# Side-chain swaps in a minibinder against a glutaredoxin domain-containing protein

The target is a glutaredoxin domain-containing protein from Micrococcaceae.

Target sequence: MTENPSLTVLPSPKTVVMYSKSQCVQCDAMKRAIAKTDVLVNELDATTAENRQLCIDLGYMQAPVTVVYQNGEITDSWSGFNPNKVNELKNDPLVVRVPTGGHELAA

Starting minibinder: SPLSPEEDEPLKKEVRPIWEALQKLAKKAGVSDKEVEAAKREAEKVPEGAQAVLFAILQLAEKIYKAARKQGDKELARELRERLRPVDGDLLEN

Here is the predicted structure of the unmutated complex.
Amino acid sequence: MTENPSLTVLPSPKTVVMYSKSQCVQCDAMKRAIAKTDVLVNELDATTAENRQLCIDLGYMQAPVTVVYQNGEITDSWSGFNPNKVNELKNDPLVVRVPTGGHELAA
Amino acid sequence: SPLSPEEDEPLKKEVRPIWEALQKLAKKAGVSDKEVEAAKREAEKVPEGAQAVLFAILQLAEKIYKAARKQGDKELARELRERLRPVDGDLLEN
């Protein structure tokens, strides 16, 4: 039997979560920046007790908090409006994309 | 691409006074004109418009905060936080 070596080295996709809140200028700016890309970003409510505590445990006091997961592990995170980080996501081939050419923030 | 004119103009009116206040605060903090220009230069990575001004504000705010922390000047840090309130996303308030 021969193995197919091309299947043994498949990097896992990265998923992006953004914790945001209402009445948040930086959250709105971040959403607009993401909407100009094909990056799929899952938006969650930063103000729930669980999500707020997760953001604080990561060391962030300010929404929005963006977290990148790969293989169920956090591989990157930041707080606030950061267009440099959005550009990094856009240029990362492992980051999950919106496949239909539109922008959607998953609920 | 930049914001549409309908999105951009209201945001510009909101953030421009913050930028002006931070420039005055930067002088008070001892942040040099060169460092202020560096914050503007970082904003050049963002298409022109209100979002570029917002990013410049955030860059300059970090420089002011670092100066206040180095000087142990808690009042300067508090004043900075109050100037940034219209654009902050504070998670510690209930």
């Amino acid at each position: 039997m021969t193995e197919n070596p091309s299947l043994t080295v498949l990097p896992s996709p990265k998923t992006v979560v953004m914790y945001s809140k209402s009445q948040c200028v930086q959250c709105d700016a971040m959403k607009r920046a993401i909407a100009k890309t094909d990056v799929l970003v899952n938006e969650l409510d930063a103000t729930t007790a669980e999500n707020r505590q997760l953001c604080i445990d990561l060391g962030y006091m300010q929404a929005p908090v963006t977290v990148v997961y790969q293989n169920g592990e956090i591989t990157d995170s930041w707080s606030g409006f950061n267009p440099n980080k959005v550009n990094e996501l856009k240029n990362d081939p492992l980051v999950v994309r919106v496949p239909t050419g539109g922008h959607e923030l998953a609920a | 691409s930049p914001l549409s004119p309908e999105e951009d103009e209201p945001l510009k009116k909101e953030v421009r006074p913050i930028w002006e206040a931070l420039q005055k605060l930067a002088k008070k903090a001892g942040v040099s004109d060169k460092e202020v220009e560096a914050a503007k230069r970082e904003a050049e990575k963002v298409p022109e418009g209100a979002q570029a001004v917002l990013f410049a504000i955030l860059q300059l705010a970090e420089k002011i905060y670092k100066a206040a922390r180095k000087q142990g000047d808690k009042e300067l840090a508090r004043e900075l936080r109050e100037r940034l309130r219209p654009v902050d996303g504070d998670l510690l308030e209930n």

All structures and outcomes here are computed rather than measured, so they are plausible but unconfirmed.

## Round 1: D88Y

Problem: The starting design is the first reference, meaning the best design so far. What happens when its loop aspartate D88 becomes tyrosine?

Solution: D88Y is computed to be unfavorable. D88 only grazes target Q26 and Q62, yet with tyrosine the binder cannot be placed reliably on the target. A large ring may be hard to accommodate in this loop.

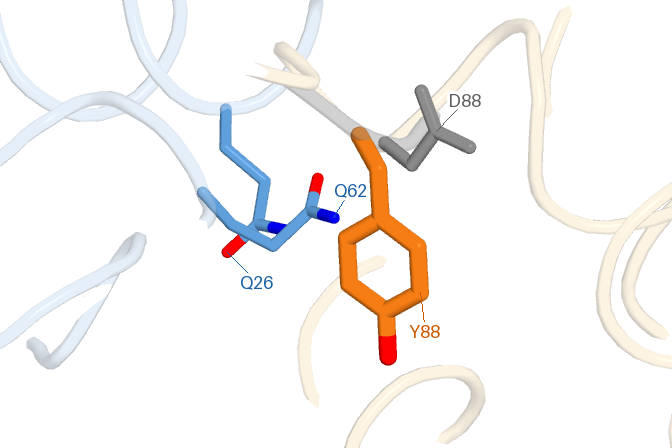
D88Y, with the old side chain in gray, the new one in orange, and target Q26 and Q62 in blue. Dashes in these pictures mark polar contacts in a single prediction; the description keeps to bonds found in a majority of the models.

## Round 2: F55M

Problem: How does the design respond to methionine in place of F55, in the binder's third helix?

Solution: F55M is computed to be strongly unfavorable. The phenylalanine rests against target N82 and P83, while the variant has no dependable modelled arrangement. Methionine is also hydrophobic, but its flexible chain probably cannot stand in for a broad, rigid ring.

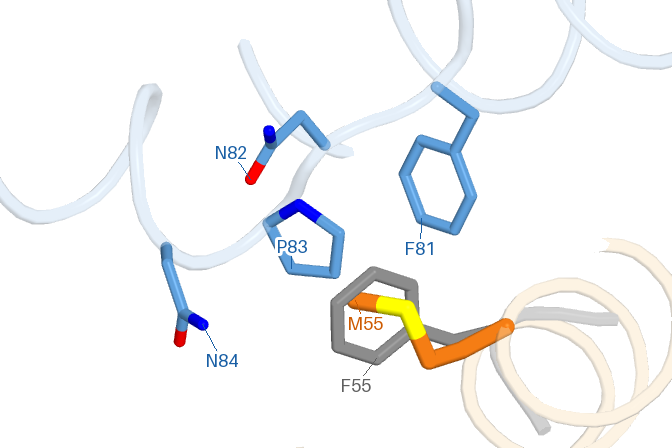
F55M beside target F81, N82, P83 and N84.

## Round 3: F55A

Problem: What does a small alanine do at the same position?

Solution: This swap, too, is computed to be strongly unfavorable. It removes the ring that lies on target N82 and P83, and the binder's placement becomes uncertain. Alanine suits helices well, so lost packing is the likelier cause. F55 stays.

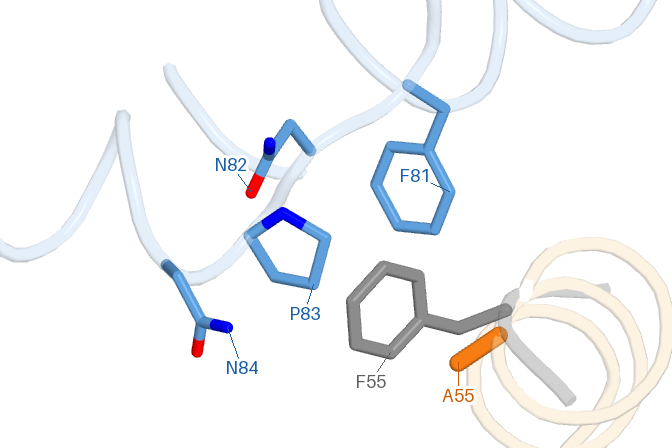
F55A laid onto the reference's pose, with target F81, N82, P83 and N84.

## Round 4: V87L

Problem: V87 sits in the loop near the binder's C-terminus. What follows from lengthening it to leucine?

Solution: V87L is computed to be neutral. Valine packs against target V25 and makes a backbone hydrogen bond to target Q26, whereas leucine bonds to V25 backbone to backbone. Binder L84 gains packing on target Q62 and binder D88 a backbone bond to target K21, while binder G89 loses its bond to Q62. These changes appear to cancel, and valine is kept.

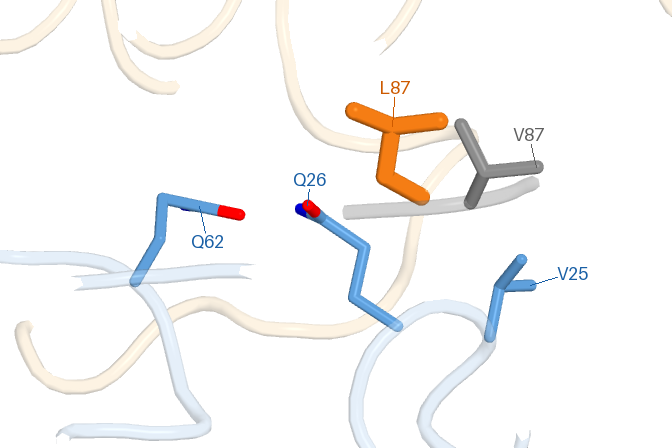
V87L near target V25, Q26 and Q62.

## Round 5: Q51I

Problem: What if polar Q51, in the binder's third helix, becomes a hydrophobic isoleucine?

Solution: Q51I is computed to be strongly unfavorable. Glutamine leans on target F81, and the variant yields no trustworthy model of the complex. An aromatic neighbor does not guarantee that a greasier residue will suit: this site may need a polar tip, or may lack room for branching close to the backbone.

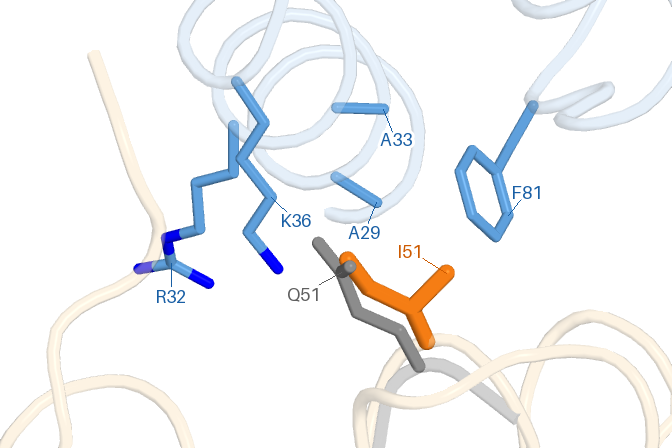
Q51I superimposed on the reference's pose, with target A29, R32, A33, K36 and F81.

## Round 6: E42D

Problem: In the binder's second helix, what comes of shortening E42 while keeping its charge?

Solution: The computed effect of E42D is neutral. Glutamate just reaches target N84, and aspartate has no lasting contact. Binder L92 also loses its packing on target I56, at no evident cost. Position 42 seems peripheral, and the reference stands.

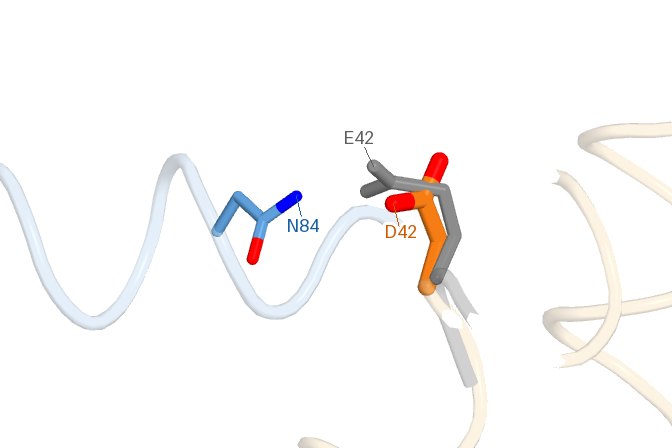
E42D and target N84.

## Round 7: L58I

Problem: How does the third helix take a swap of binder L58 for its isomer, isoleucine?

Solution: L58I is computed to be unfavorable. Leucine fits against target Q26 and F81, but with isoleucine the binder's position is in doubt. Size and hydrophobicity hardly change, which suggests that the shape of the side chain matters here.

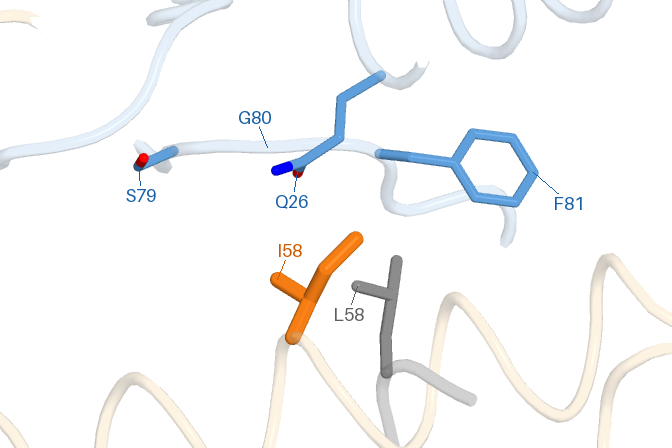
L58I alongside target Q26, S79, G80 and F81.

## Round 8: V87N

Problem: What is the effect of a polar asparagine at binder loop position 87?

Solution: V87N is computed to be strongly unfavorable. Valine offers packing on target V25 and a backbone bond to target Q26; the variant cannot be positioned with confidence. Since leucine is tolerated, nonpolar character probably counts for more than exact shape.

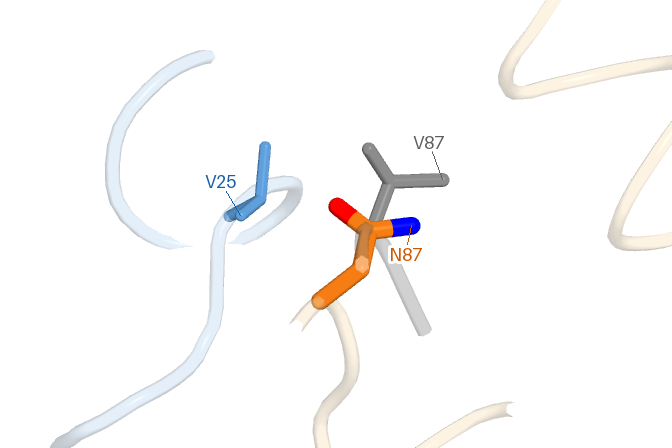
V87N next to target V25.

## Round 9: P47V

Problem: P47 lies in the loop between the binder's second and third helices. How does valine fare there?

Solution: P47V is computed to be strongly favorable. Proline makes no consistent contact, whereas valine settles against target P83, which binder V46 and F55 already touch. It likely extends this nonpolar cluster, and release from proline's backbone constraint may also help. The variant becomes the reference.

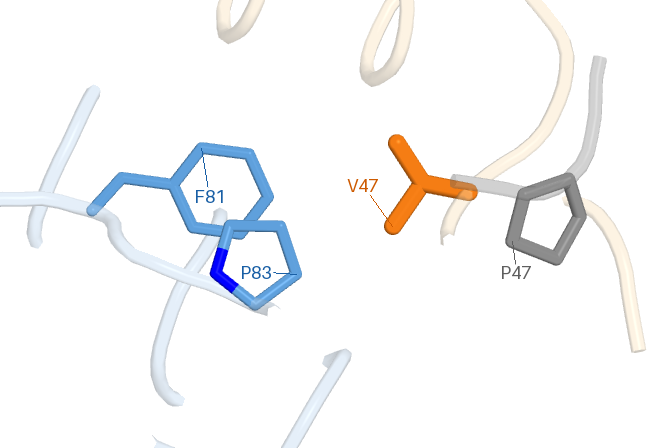
P47V with target F81 and P83.

## Round 10: Q51D

Problem: With V47 in place, what happens when binder Q51 becomes a negatively charged aspartate?

Solution: Q51D is computed to be strongly favorable. Aspartate keeps glutamine's contact with target F81, adds packing on target A29 and forms a salt bridge with target R32. Binder L54 also gains contact with target V25.

In exchange, binder E7 loses its own salt bridge to R32, and binder S1 and L91 lose backbone bonds to target K36 and R52, respectively. A charge pair beside the packed center is apparently worth more, and isoleucine could not supply one. The new reference carries both P47V and Q51D.

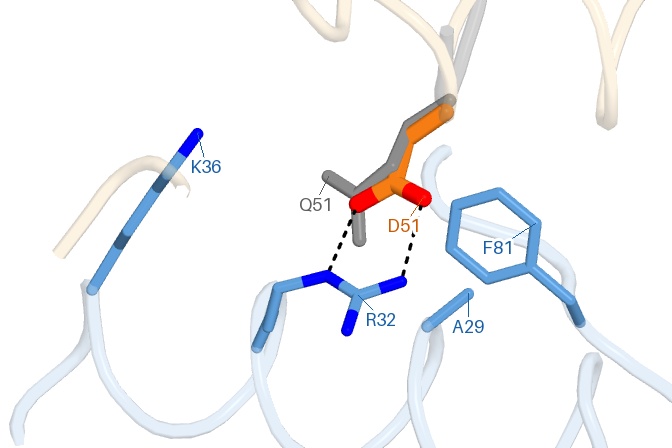
Q51D among target A29, R32, K36 and F81.

## Round 11: S1K

Problem: What does a positively charged lysine do in place of the binder's first residue, S1?

Solution: S1K is computed to be neutral. Serine skims target R32, A35 and K36, and lysine skims only R32 and A35. The chain end is probably too loosely engaged for the charge to matter, and the swap is not kept.

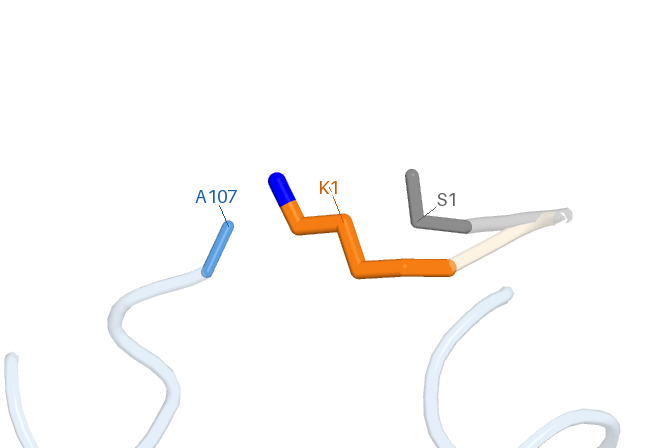
S1K shown with target A107.

## Round 12: D90N

Problem: What follows when binder D90, in the C-terminal loop, trades its charge for an amide?

Solution: D90N comes out as neutral in the computation. A backbone hydrogen bond to target K21 gives way to one with target Q62. The negative charge therefore seems dispensable, though the reference retains D90.

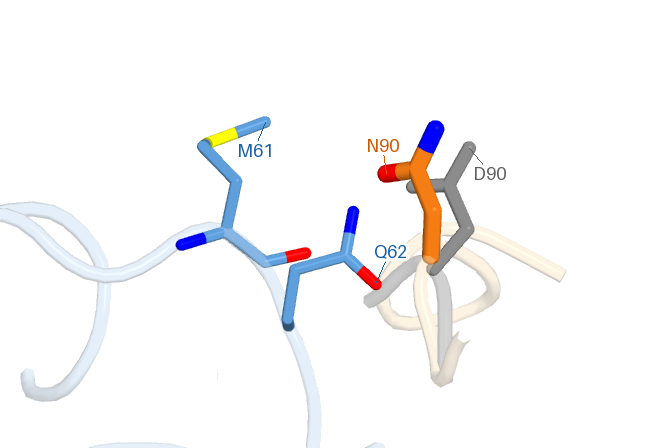
D90N near target M61 and Q62.

## Round 13: D88T

Problem: How does a compact, uncharged threonine compare with binder D88 in that loop?

Solution: D88T is computed to be neutral. In the current reference D88 packs against target Q62, and threonine does likewise. Binder G89 and D90 lose their backbone bonds to target Q62 and K21 without apparent penalty. The reference is unchanged.

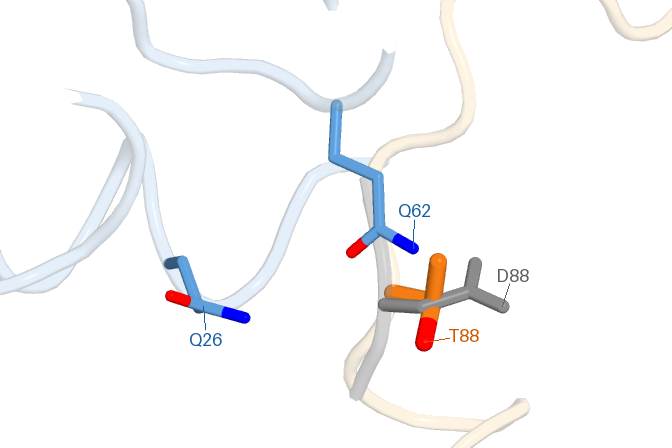
D88T beside target Q26 and Q62.

## Round 14: L54F

Problem: What comes of enlarging binder L54, in the third helix, to phenylalanine?

Solution: L54F is computed to be unfavorable. The ring keeps leucine's contacts with target V25 and F81 and also reaches target Q26 and A29. However, binder D51 loses its packing on A29, and binder F55 loses target N82. The extra bulk plausibly displaces its neighbors, so a residue can touch more of the target while the design suffers.

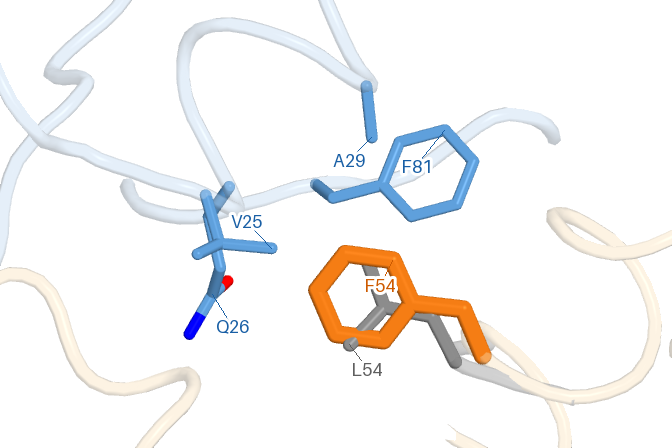
L54F with target V25, Q26, A29 and F81.

## Round 15: V87P

Problem: How does the binder's C-terminal loop respond to proline in place of V87?

Solution: This swap is computed to be unfavorable. Valine's packing on target V25 and backbone bond to target Q26 dwindle to glancing contacts, and binder G89 and D90 lose their bonds to target Q62 and K21. Although nonpolar, proline has no backbone NH and restricts the chain's angles, either of which could explain the result.

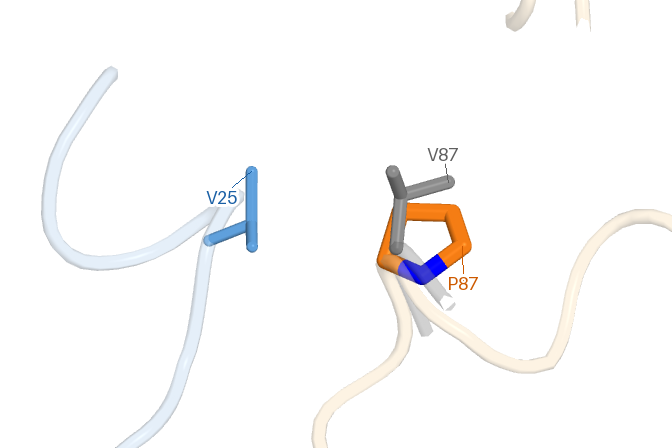
V87P and target V25.

## Round 16: D88A

Problem: What if binder loop residue D88 is trimmed to alanine?

Solution: D88A is computed to be neutral and is not carried forward. Packing on target Q62 fades to a light touch on Q26 and Q62, and the same G89 and D90 bonds disappear as with threonine. Position 88 seems to accept several small residues, unlike the tyrosine tried in the starting design.

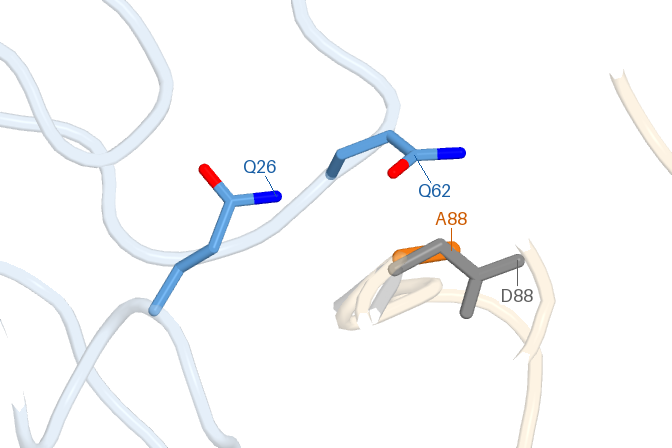
D88A close to target Q26 and Q62.

## Round 17: G89Y

Problem: Binder G89 is a loop residue with no side chain. What happens when it becomes tyrosine?

Solution: The computed outcome of G89Y is neutral. Tyrosine preserves the backbone-to-backbone bond with target A63 and adds packing on target K21 and A63. Glycine's bond to target Q62 goes, as does the bond from binder D90 to K21. Gains may offset losses, and glycine stays.

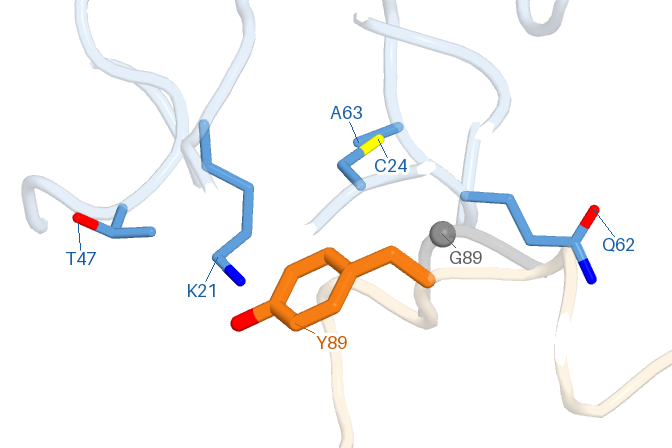
G89Y among target K21, C24, T47, Q62 and A63.

## Round 18: S1I

Problem: How does a hydrophobic isoleucine fare at the binder's N-terminus?

Solution: S1I is computed to be neutral. Like lysine, isoleucine only brushes target R32 and A35 and gives up serine's faint contact with target K36. Neither charge nor hydrophobicity appears to find a useful partner here, so S1 remains.

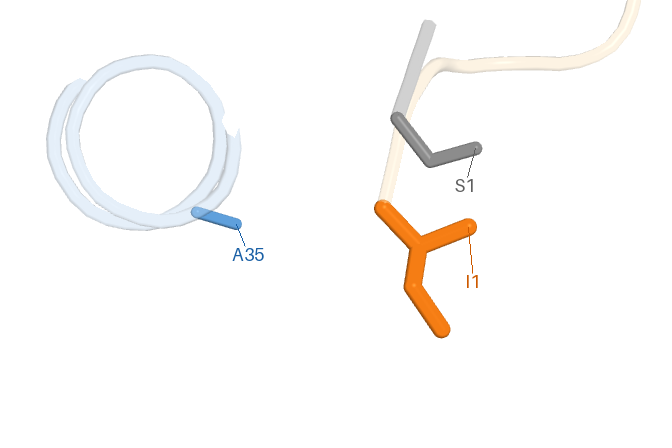
S1I next to target A35.

## Round 19: L58N

Problem: What does asparagine, similar in outline to leucine but polar, do at binder helix position 58?

Solution: L58N is computed to be strongly unfavorable. Leucine's packing on target Q26 and F81 is replaced by hydrogen bonds to the backbone of target S79 and F81 and contact with target G80. Binder Y65 and L80 newly meet target M61.

Meanwhile binder D51 and L54 come away from target A29 and F81, respectively, and binder V87 loses its bond to target Q26. The interface seems to shift, with the new polar bonds a poor trade for nonpolar packing.

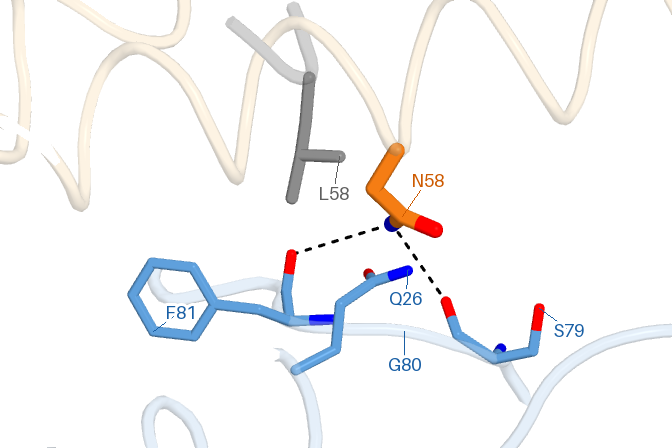
L58N alongside target Q26, S79, G80 and F81.

## The design with P47V and Q51D

The best design of the series carries P47V and Q51D. It is computed to be strongly favorable relative to the start, and its interface is predicted with confidence.

Final sequence: SPLSPEEDEPLKKEVRPIWEALQKLAKKAGVSDKEVEAAKREAEKVVEGADAVLFAILQLAEKIYKAARKQGDKELARELRERLRPVDGDLLEN

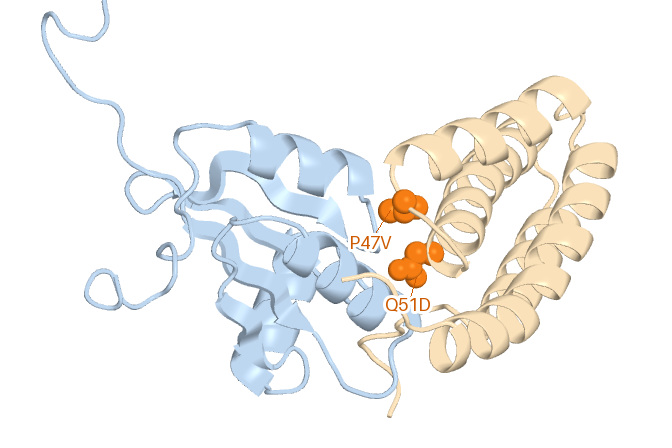
The whole final complex, with the target in pale blue, the binder in pale orange, and the swapped side chains V47 and D51 as orange spheres.

## What this target wants from a binder

The predictions favor a closely fitted nonpolar surface around target F81 and P83. On the binder, that means an aromatic ring at 55, leucines at 54 and 58, and valines at 46 and 47. Beside this patch they favor aspartate at 51, which packs against the target while pairing with its R32.

The binder's C-terminal loop supplies the other main part of the modelled interface. Position 87 does best with valine or leucine near target V25. The backbones of binder G89 and L91 pair with those of target A63 and M61, and the side chains of binder L91 and L92 cover the area around target C55, I56 and M61, although no swap tests these two leucines. Binder positions 1, 42, 89 and 90 tolerate the swaps tried, and 88 tolerates small residues.

The predictions argue against removing the ring at 55, putting isoleucine at 51 or 58, placing asparagine at 58 or 87, introducing proline at 87, and adding aromatic bulk at 54 or 88.